# Varying a nanobody against a DUF86 protein

The target was a DUF86 domain-containing protein from Neisseriaceae.

Target sequence: MKIDRRQDYLSHIRKAAQNAIDFNQGLLLSDFLADERTQQATVMSLLIVGEAAAKLVNDYPEFTEANAHIPWHSMRGMRNRIAHGYFDIDWTVVWQTVQTALPDLLDKLVDVRGLK

Starting nanobody: QVQLVESGGGLVQPGGSLRLSCAASGSISSDYIRGWYRQAPGKQRELVAHIATRGSTLYADSVKGRFTISRDNAKNTVYLQMNSLKPEDTAVYYCNEFDTSAVFSLGPDGSDYNSWGQGTQVTVSS

Structure prediction before any mutation:
Amino acid sequence: MKIDRRQDYLSHIRKAAQNAIDFNQGLLLSDFLADERTQQATVMSLLIVGEAAAKLVNDYPEFTEANAHIPWHSMRGMRNRIAHGYFDIDWTVVWQTVQTALPDLLDKLVDVRGLK
Amino acid sequence: QVQLVESGGGLVQPGGSLRLSCAASGSISSDYIRGWYRQAPGKQRELVAHIATRGSTLYADSVKGRFTISRDNAKNTVYLQMNSLKPEDTAVYYCNEFDTSAVFSLGPDGSDYNSWGQGTQVTVSS
């Protein structure tokens, strides 16, 4: 019997997204741009989000197709971008993603369907 | 691509109010975050407030309780009501749209998912 990993991968996405938000709580862009430790912790959290999304796309395509309100393919692209294009990452966009797109992603994840 | 046009900036005394508008036109994303950033001379742009397609809002701590973001979907317009204005609110205010279907790619060409207006000056001065 195949173990269903969908809940596990979703839990990793939620936790990593929340971690990135928490690491950046109260930071202005200028604080983030000057804080290499927070930058690296943030990018590691985004890598986890992208990796879990990639697993869901690859292993559970019917689930991701049924939940198209979540940008699974863009999130998988994020994993690839971090792994293969790290030195070209725009840190302003990373900060903007954490401040705006990640809270929106967590909101969308409340509405996932097809788990049971 | 989306085009964003700001209006409503100006000179106002401390304690006063202004209402900024950001009209969007062009190609419509079904899933976006629109909002306001501001930039004072010699500083980086800072997030002020945003509103997502699903209606959730977020405010910078420095403006909570004083600023309100809202929208009129029929006009594709987002508003920023700014009350109890302080000299430290003086900045150029920029409208921004983040395409949430694309932004997580973190692609090197931000024009694919990150659109900016030209800005409107807000000056709070006695």

Both chains are numbered sequentially, without an antibody numbering scheme. All structures and changes in binding described here were computed, not measured.

The starting design lay against a largely helical face of the target. In CDR3, the binder's F104 nestled among target residues including P71, M75 and M78, while its L106 touched target M78 and I82. CDR1 and CDR2 met the stretch from target T100 to D111, and the framework reached target L29 and Q96. Each mutant was built on and compared with the best design so far, called the template. Changes always refer to binder residues.

## I33P, A52G and Y113T

The binder's I33 rested on target T100 and D104, its A52 grazed target D104, and its Y113 lay against target V93. This mutant ranked far lower and had no reliable pose. Proline and glycine may have unsettled the backbone beneath the binding loops.

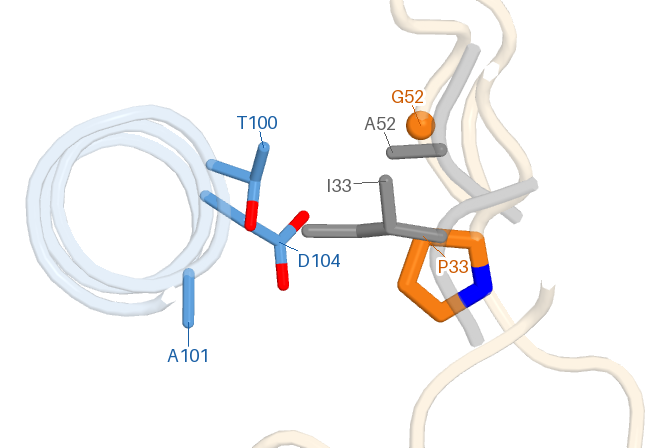
I33P and A52G laid onto the template's pose near target T100, A101 and D104, with old side chains gray, new ones orange and target residues blue. Here and below, any dashes link polar atoms that lie close in one sampled model; the text counts only contacts that most of the models share.

## R54I, F98L and T100S

The binder's R54 formed salt bridges with target D107 and D111, its F98 covered target Q96 and T97, and its T100 hydrogen-bonded to target K108. The result was a much poorer predicted binder that could not be placed with confidence. Isoleucine cannot form salt bridges, which may have contributed.

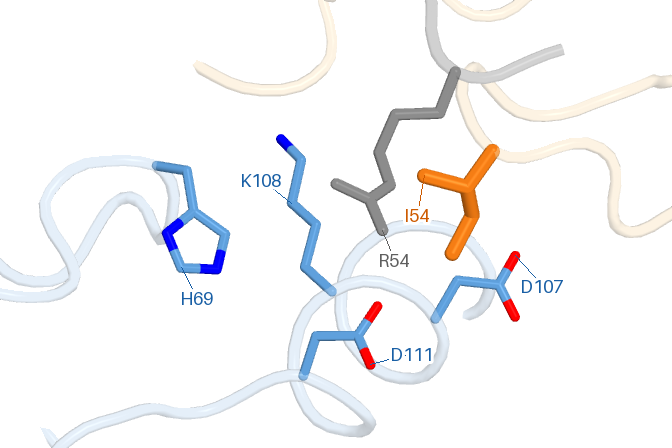
R54I beside target D107, K108 and D111.

## L58S, F98Y and A102G

Here the binder's L58 touched target P103, its F98 met target Q96 and T97, and its A102 backbone bonded to target S74. The mutant came out far behind in the prediction. With no dependable pose, the cause stayed unclear, though both mutants that replaced F98 fared badly.

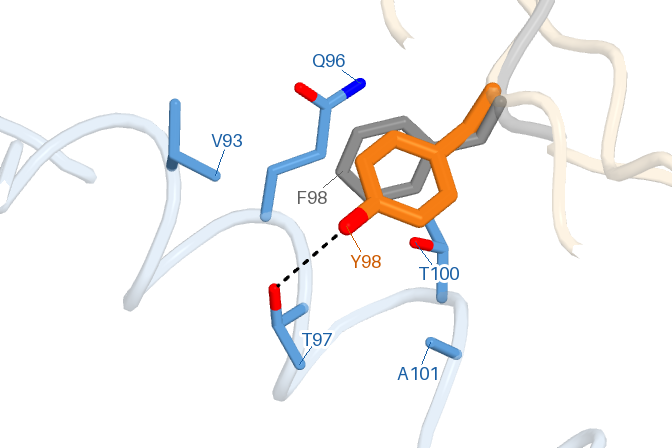
F98Y near target Q96, T97 and T100.

## D31N, V103L and G107N

The binder's D31 paired with target K108 but sat near the like-charged target D104. Its V103 only brushed target S74, T97 and A101, and its G107 had no lasting contact.

These changes were expected to enhance affinity, and the mutant became the template. In a shifted pose, the new N31 hydrogen-bonded to target D104. The longer L103 packed against target Q96, T97 and A101, with a backbone bond to T97, while N107 reached target D88, I89 and D90 and bonded to the D88 backbone. Relieved repulsion and fuller CDR3 packing could both have helped.

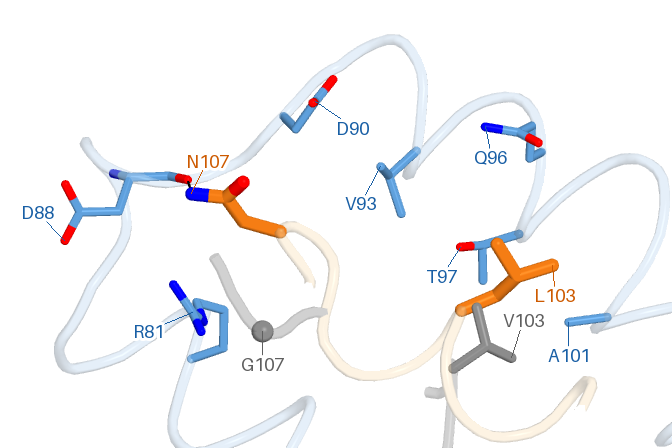
V103L and G107N with target D88, D90, Q96, T97 and A101.

## N31D, S105V and N107R

The binder's N31 bonded to target D104, its S105 backbone to target R81, and its N107 to the backbone of target D88. Replacing them was expected to reduce affinity sharply, and no credible pose emerged. Aspartate near target D104 and arginine near target R81 could each have met repulsion.

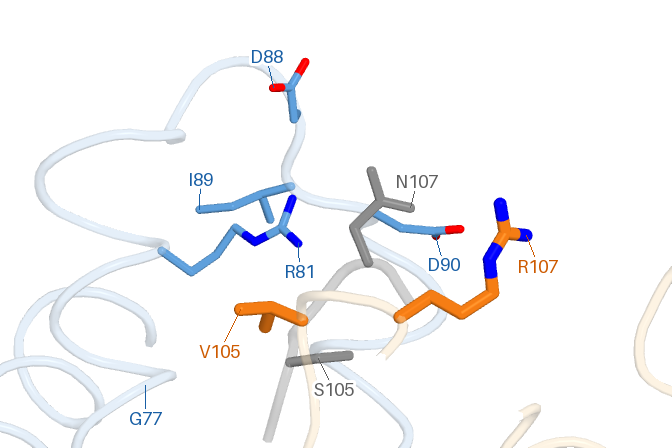
S105V and N107R laid onto the template's pose near target R81, D88 and D90.

## S56I, T100I and S105Q

The binder's S56 scarcely reached target T100, its own T100 lay on target A101 and D104, and its S105 backbone bonded to target R81. The mutant was superior by the score and took over as the template.

The new I56 spread over target T100, P103 and D104, I100 added a contact with target T100, and Q105 leaned on target R81. The isoleucines probably buried more of this helix, whose threonine, alanine and proline offer nonpolar surface. The gain came despite lost hydrogen bonds from the binder's N31 and H50.

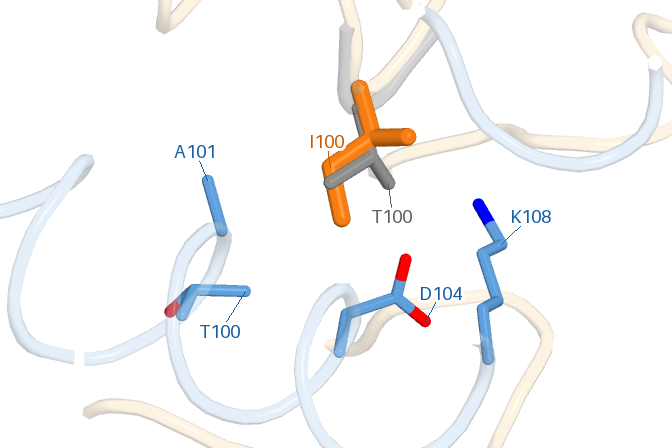
Binder change T100I against target T100, A101 and D104.

## I56T, L103R and Q105D

The binder's I56 covered target T100, P103 and D104, its L103 sat on target Q96, T97 and A101, and its Q105 touched target R81. This combination ranked far lower, without a trustworthy pose. Polar or charged groups probably suited the two hydrophobic positions poorly.

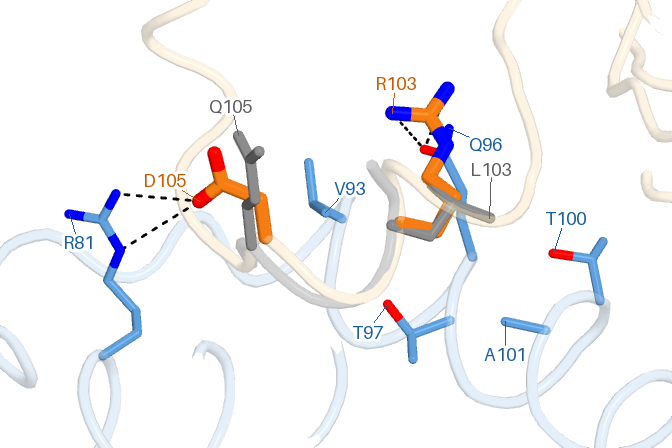
L103R and Q105D near target R81, Q96, T97 and A101.

## S30D, D109K and Y113F

Neither S30 nor D109 of the binder made a steady contact, and its Y113 by now only skimmed target V93. The prediction was essentially unchanged, so the template was kept. None of the new residues engaged the target, which may explain why even a charge reversal was tolerated.

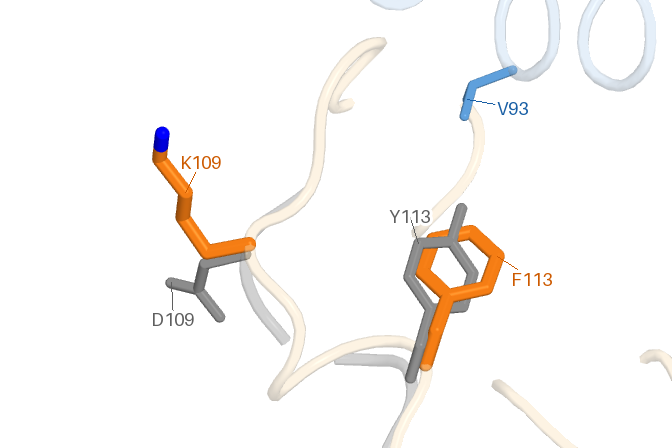
Y113F and D109K, shown with target V93.

## S30D, T53V and P108L

The binder's S30 and T53 stood clear of the target, while its P108 rested on target V93. This mutant was a better predicted binder and became the template.

The new L108 also touched target V93, D30 and V53 gained no partners, and packing against target T97 and R81 thinned elsewhere. These contacts did not explain the gain. Leucine may have fitted the valine better, or removing proline may have eased the loop.

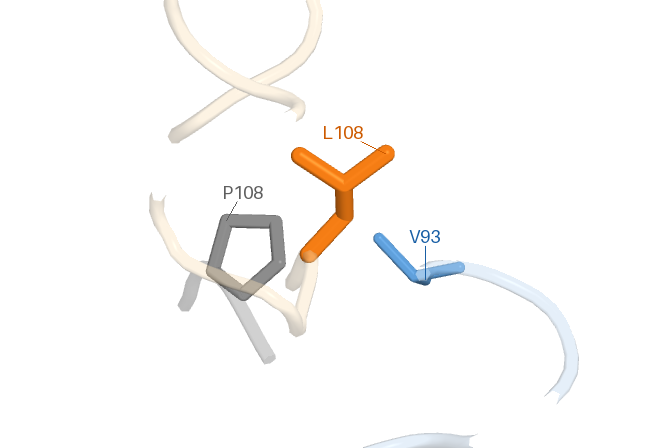
P108L next to target V93.

## L58P, N107D and L108N

The binder's L58 now lay on target Q96 and Q99, its N107 bonded to the target D88 backbone, and its L108 covered target V93. The mutant fell far behind in the prediction.

The new P58 met target W95 and Q99, N108 hardly reached target V93, and D107 traded the backbone bond for a salt bridge with target R81. The binder's H50 also lost target T100. One new charge pair apparently could not offset these losses.

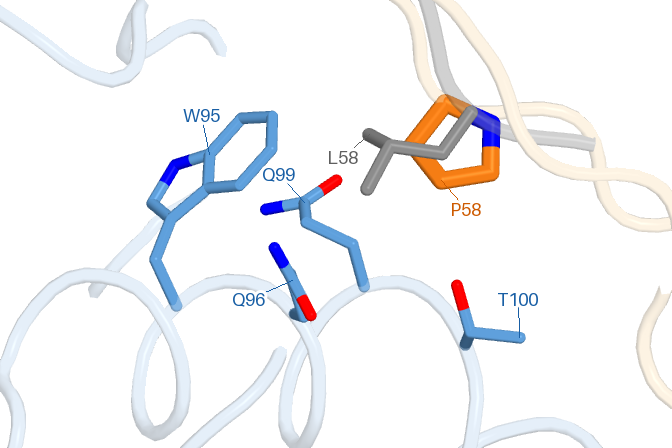
L58P near target W95, Q96 and Q99.

## N31T, I56V and F104L

In this template, the binder's N31 bonded to target K108 and its I56 spanned target T100, P103 and D104. Its F104 filled a site made of target P71, S74, M75, M78 and A101.

The mutant was inferior by the score. Its T31 made no steady contact, V56 kept only target T100, and L104 lost both target methionines. The smaller side chains seemed to leave these surfaces underfilled.

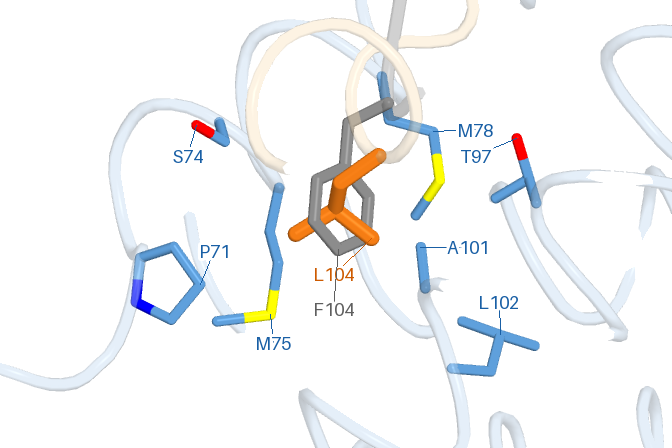
F104L among target P71, S74, M75, M78 and A101.

## A52S, L103F and L106Y

The binder's A52 grazed target T100, and its L103 lay on target Q96, T97 and A101. Its L106 was enclosed by target L46, M78, R81, I82, I89, V94 and T97, with a backbone bond to target D90. A large drop in affinity was predicted, with no settled pose. Aromatic rings may have been too bulky for the leucine sites.

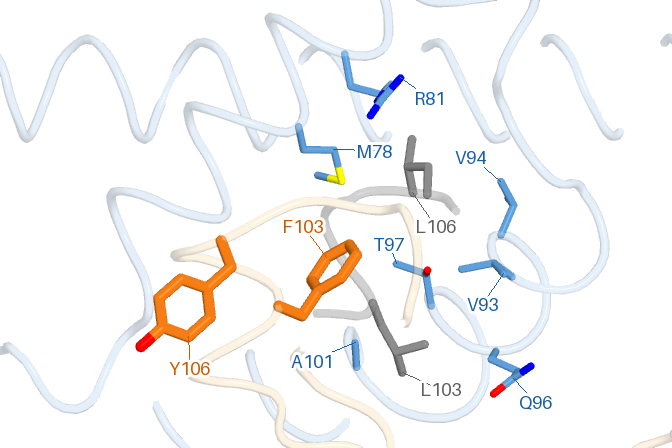
L106Y and L103F laid onto the template's pose near target M78, V94, T97 and A101.

## I56L, L58I and I100L

These changes swapped isomers. The binder's I56 and I100 shared target T100 and D104, and its L58 touched target Q96 and Q99. The mutant ranked lower.

Although the new I58 added target W95, L56 lost target D104 and L100 lost target T100. The bond to target K108 also disappeared. Branching close to the backbone may let isoleucine fit this helix more closely.

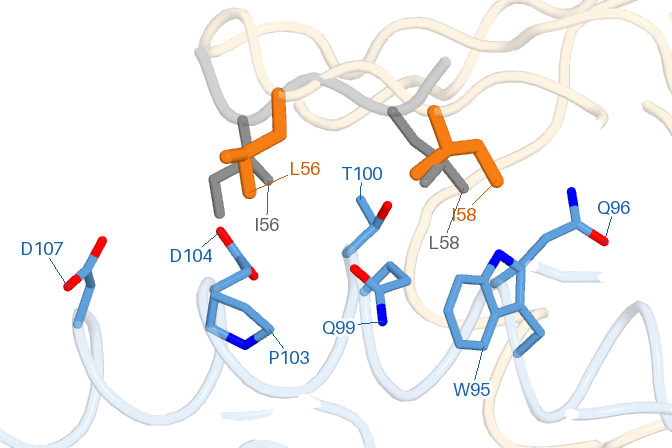
L58I and I56L along target W95, Q96, Q99, T100 and P103.

## F104R, L106M and L108V

The binder's F104 lay against target M75 and M78, its L106 filled the pocket containing target L46 and I82, and its L108 touched target V93. The mutant was a far poorer predicted binder and lacked a convincing pose. Putting a charge into the methionine-lined site was a plausible cause.

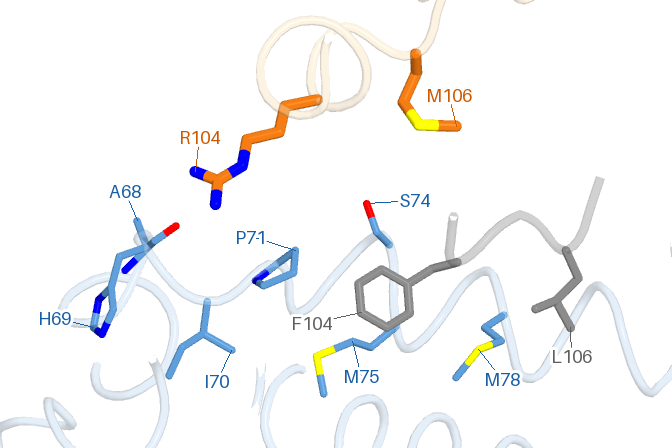
L106M and F104R laid onto the template's pose near target P71, M75 and M78.

## R54S, I100Y and L106M

The binder's R54 now formed a salt bridge with target D104 and touched target K108. Its I100 covered target T100, A101 and D104, and its L106 occupied the hydrophobic pocket. Predicted affinity fell steeply.

The new S54 lost the salt bridge, and M106 lost target R81, I82, I89 and T97. The new Y100 hydrogen-bonded to target D104 and K108 but left target T100. Those bonds were probably poor compensation for the missing charge pair and packing.

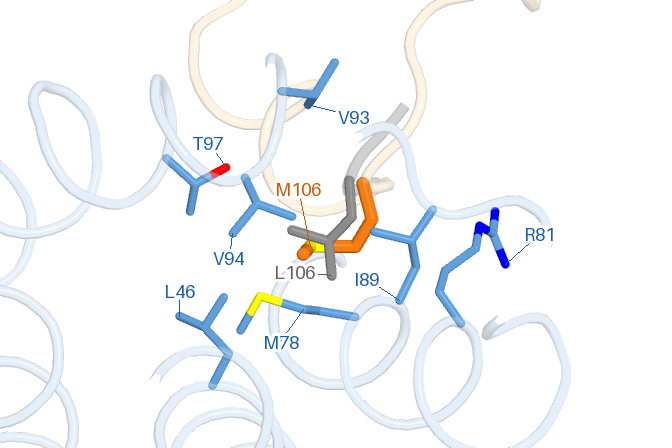
L106M among target L46, M78, I89 and V94.

## A52D, L106S and L108N

The binder's A52 sat at the edge of target T100, its L106 in the pocket and its L108 on target V93. By the score this mutant was greatly inferior, and its placement was uncertain. Serine would likely leave the pocket largely empty, and asparagine is a poor partner for valine.

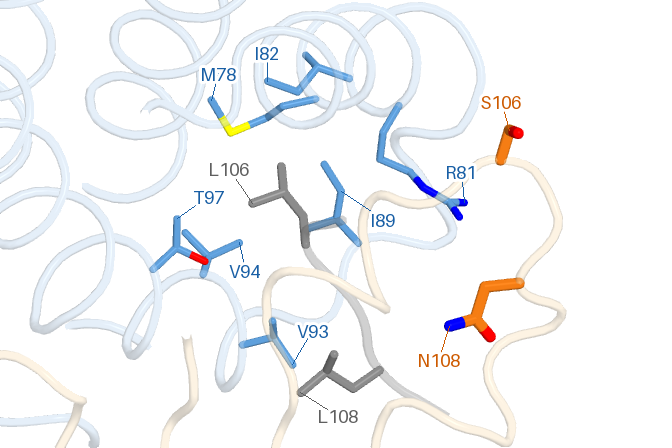
L106S and L108N laid onto the template's pose near target M78, I82, V93 and V94.

## L58F, L103P and L108N

The binder's L58 touched target Q96 and Q99, its L103 both packed on and backbone-bonded to target T97, and its L108 met target V93. The mutant ranked far below the template, with no firm pose. Proline lacks a backbone NH and restricts loop shape, so it may have disrupted the fit at T97.

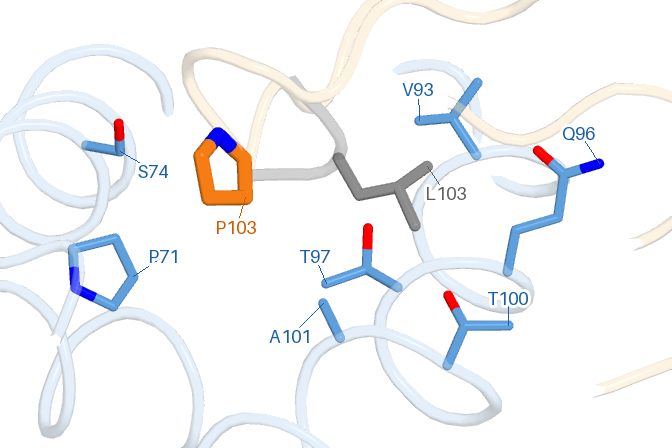
L103P near target Q96, T97 and A101.

## N31H, L103R and N107V

The binder's N31 bonded to target K108, its L103 reached target Q96, T97 and A101, and its N107 bonded to the target D88 backbone. These changes were expected to reduce affinity greatly.

The new H31 only brushed target H69 and K108, and V107 lay on target R81 without the D88 bond. The new R103 bonded to target Q96 but left target A101. Losing both asparagine bonds and the leucine's fit probably outweighed that addition.

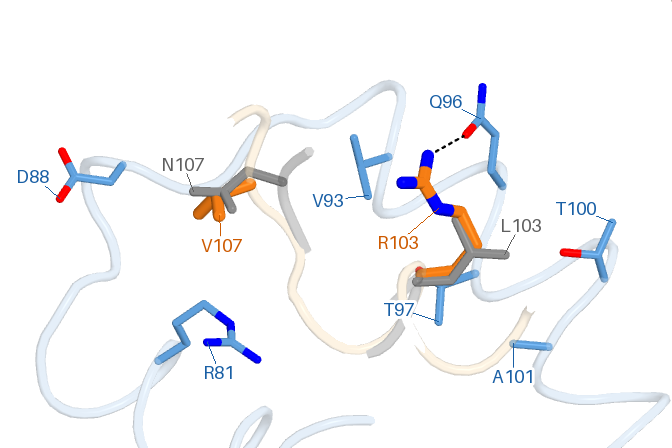
L103R and N107V with target R81, D88, Q96 and T97.

## The final design and what the predictions favor

The best design carried S30D, D31N, T53V, S56I, T100I, V103L, S105Q, G107N and P108L. It ranked far above the start, and its interface was predicted with confidence.

Final nanobody: QVQLVESGGGLVQPGGSLRLSCAASGSISDNYIRGWYRQAPGKQRELVAHIAVRGITLYADSVKGRFTISRDNAKNTVYLQMNSLKPEDTAVYYCNEFDISALFQLNLDGSDYNSWGQGTQVTVSS

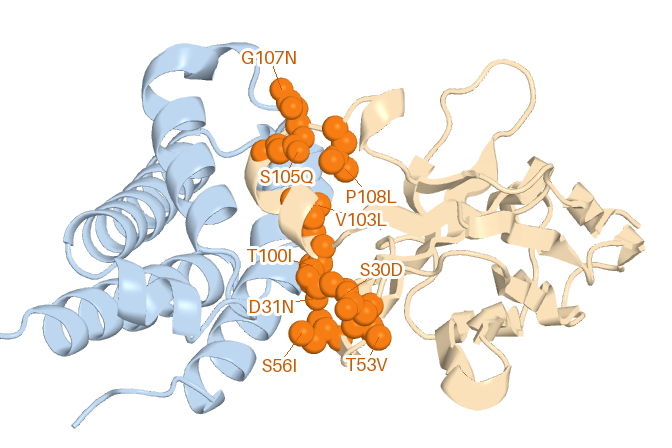
The final complex, with the target pale blue, the binder pale orange and side chains that differ from the start as orange spheres.

Because changes came in groups, individual preferences are inferences. The predictions favored a closely fitted hydrophobic CDR3: phenylalanine at binder position 104 against target M75 and M78, and leucines at 103 by target T97 and A101, at 106 in the pocket of target L46, I82 and V94, and at 108 on target V93. Isoleucines at binder positions 56 and 100 suited the helix around target T100.

Around this core, the predictions favored asparagine at binder position 31 near target D104 and K108, arginine at 54 facing the acidic residues of that helix, and asparagine at 107 for the target D88 backbone. They argued against new charges or prolines in the packed sites, against shrinking or enlarging the CDR3 anchors, and against giving up close packing for an extra polar contact.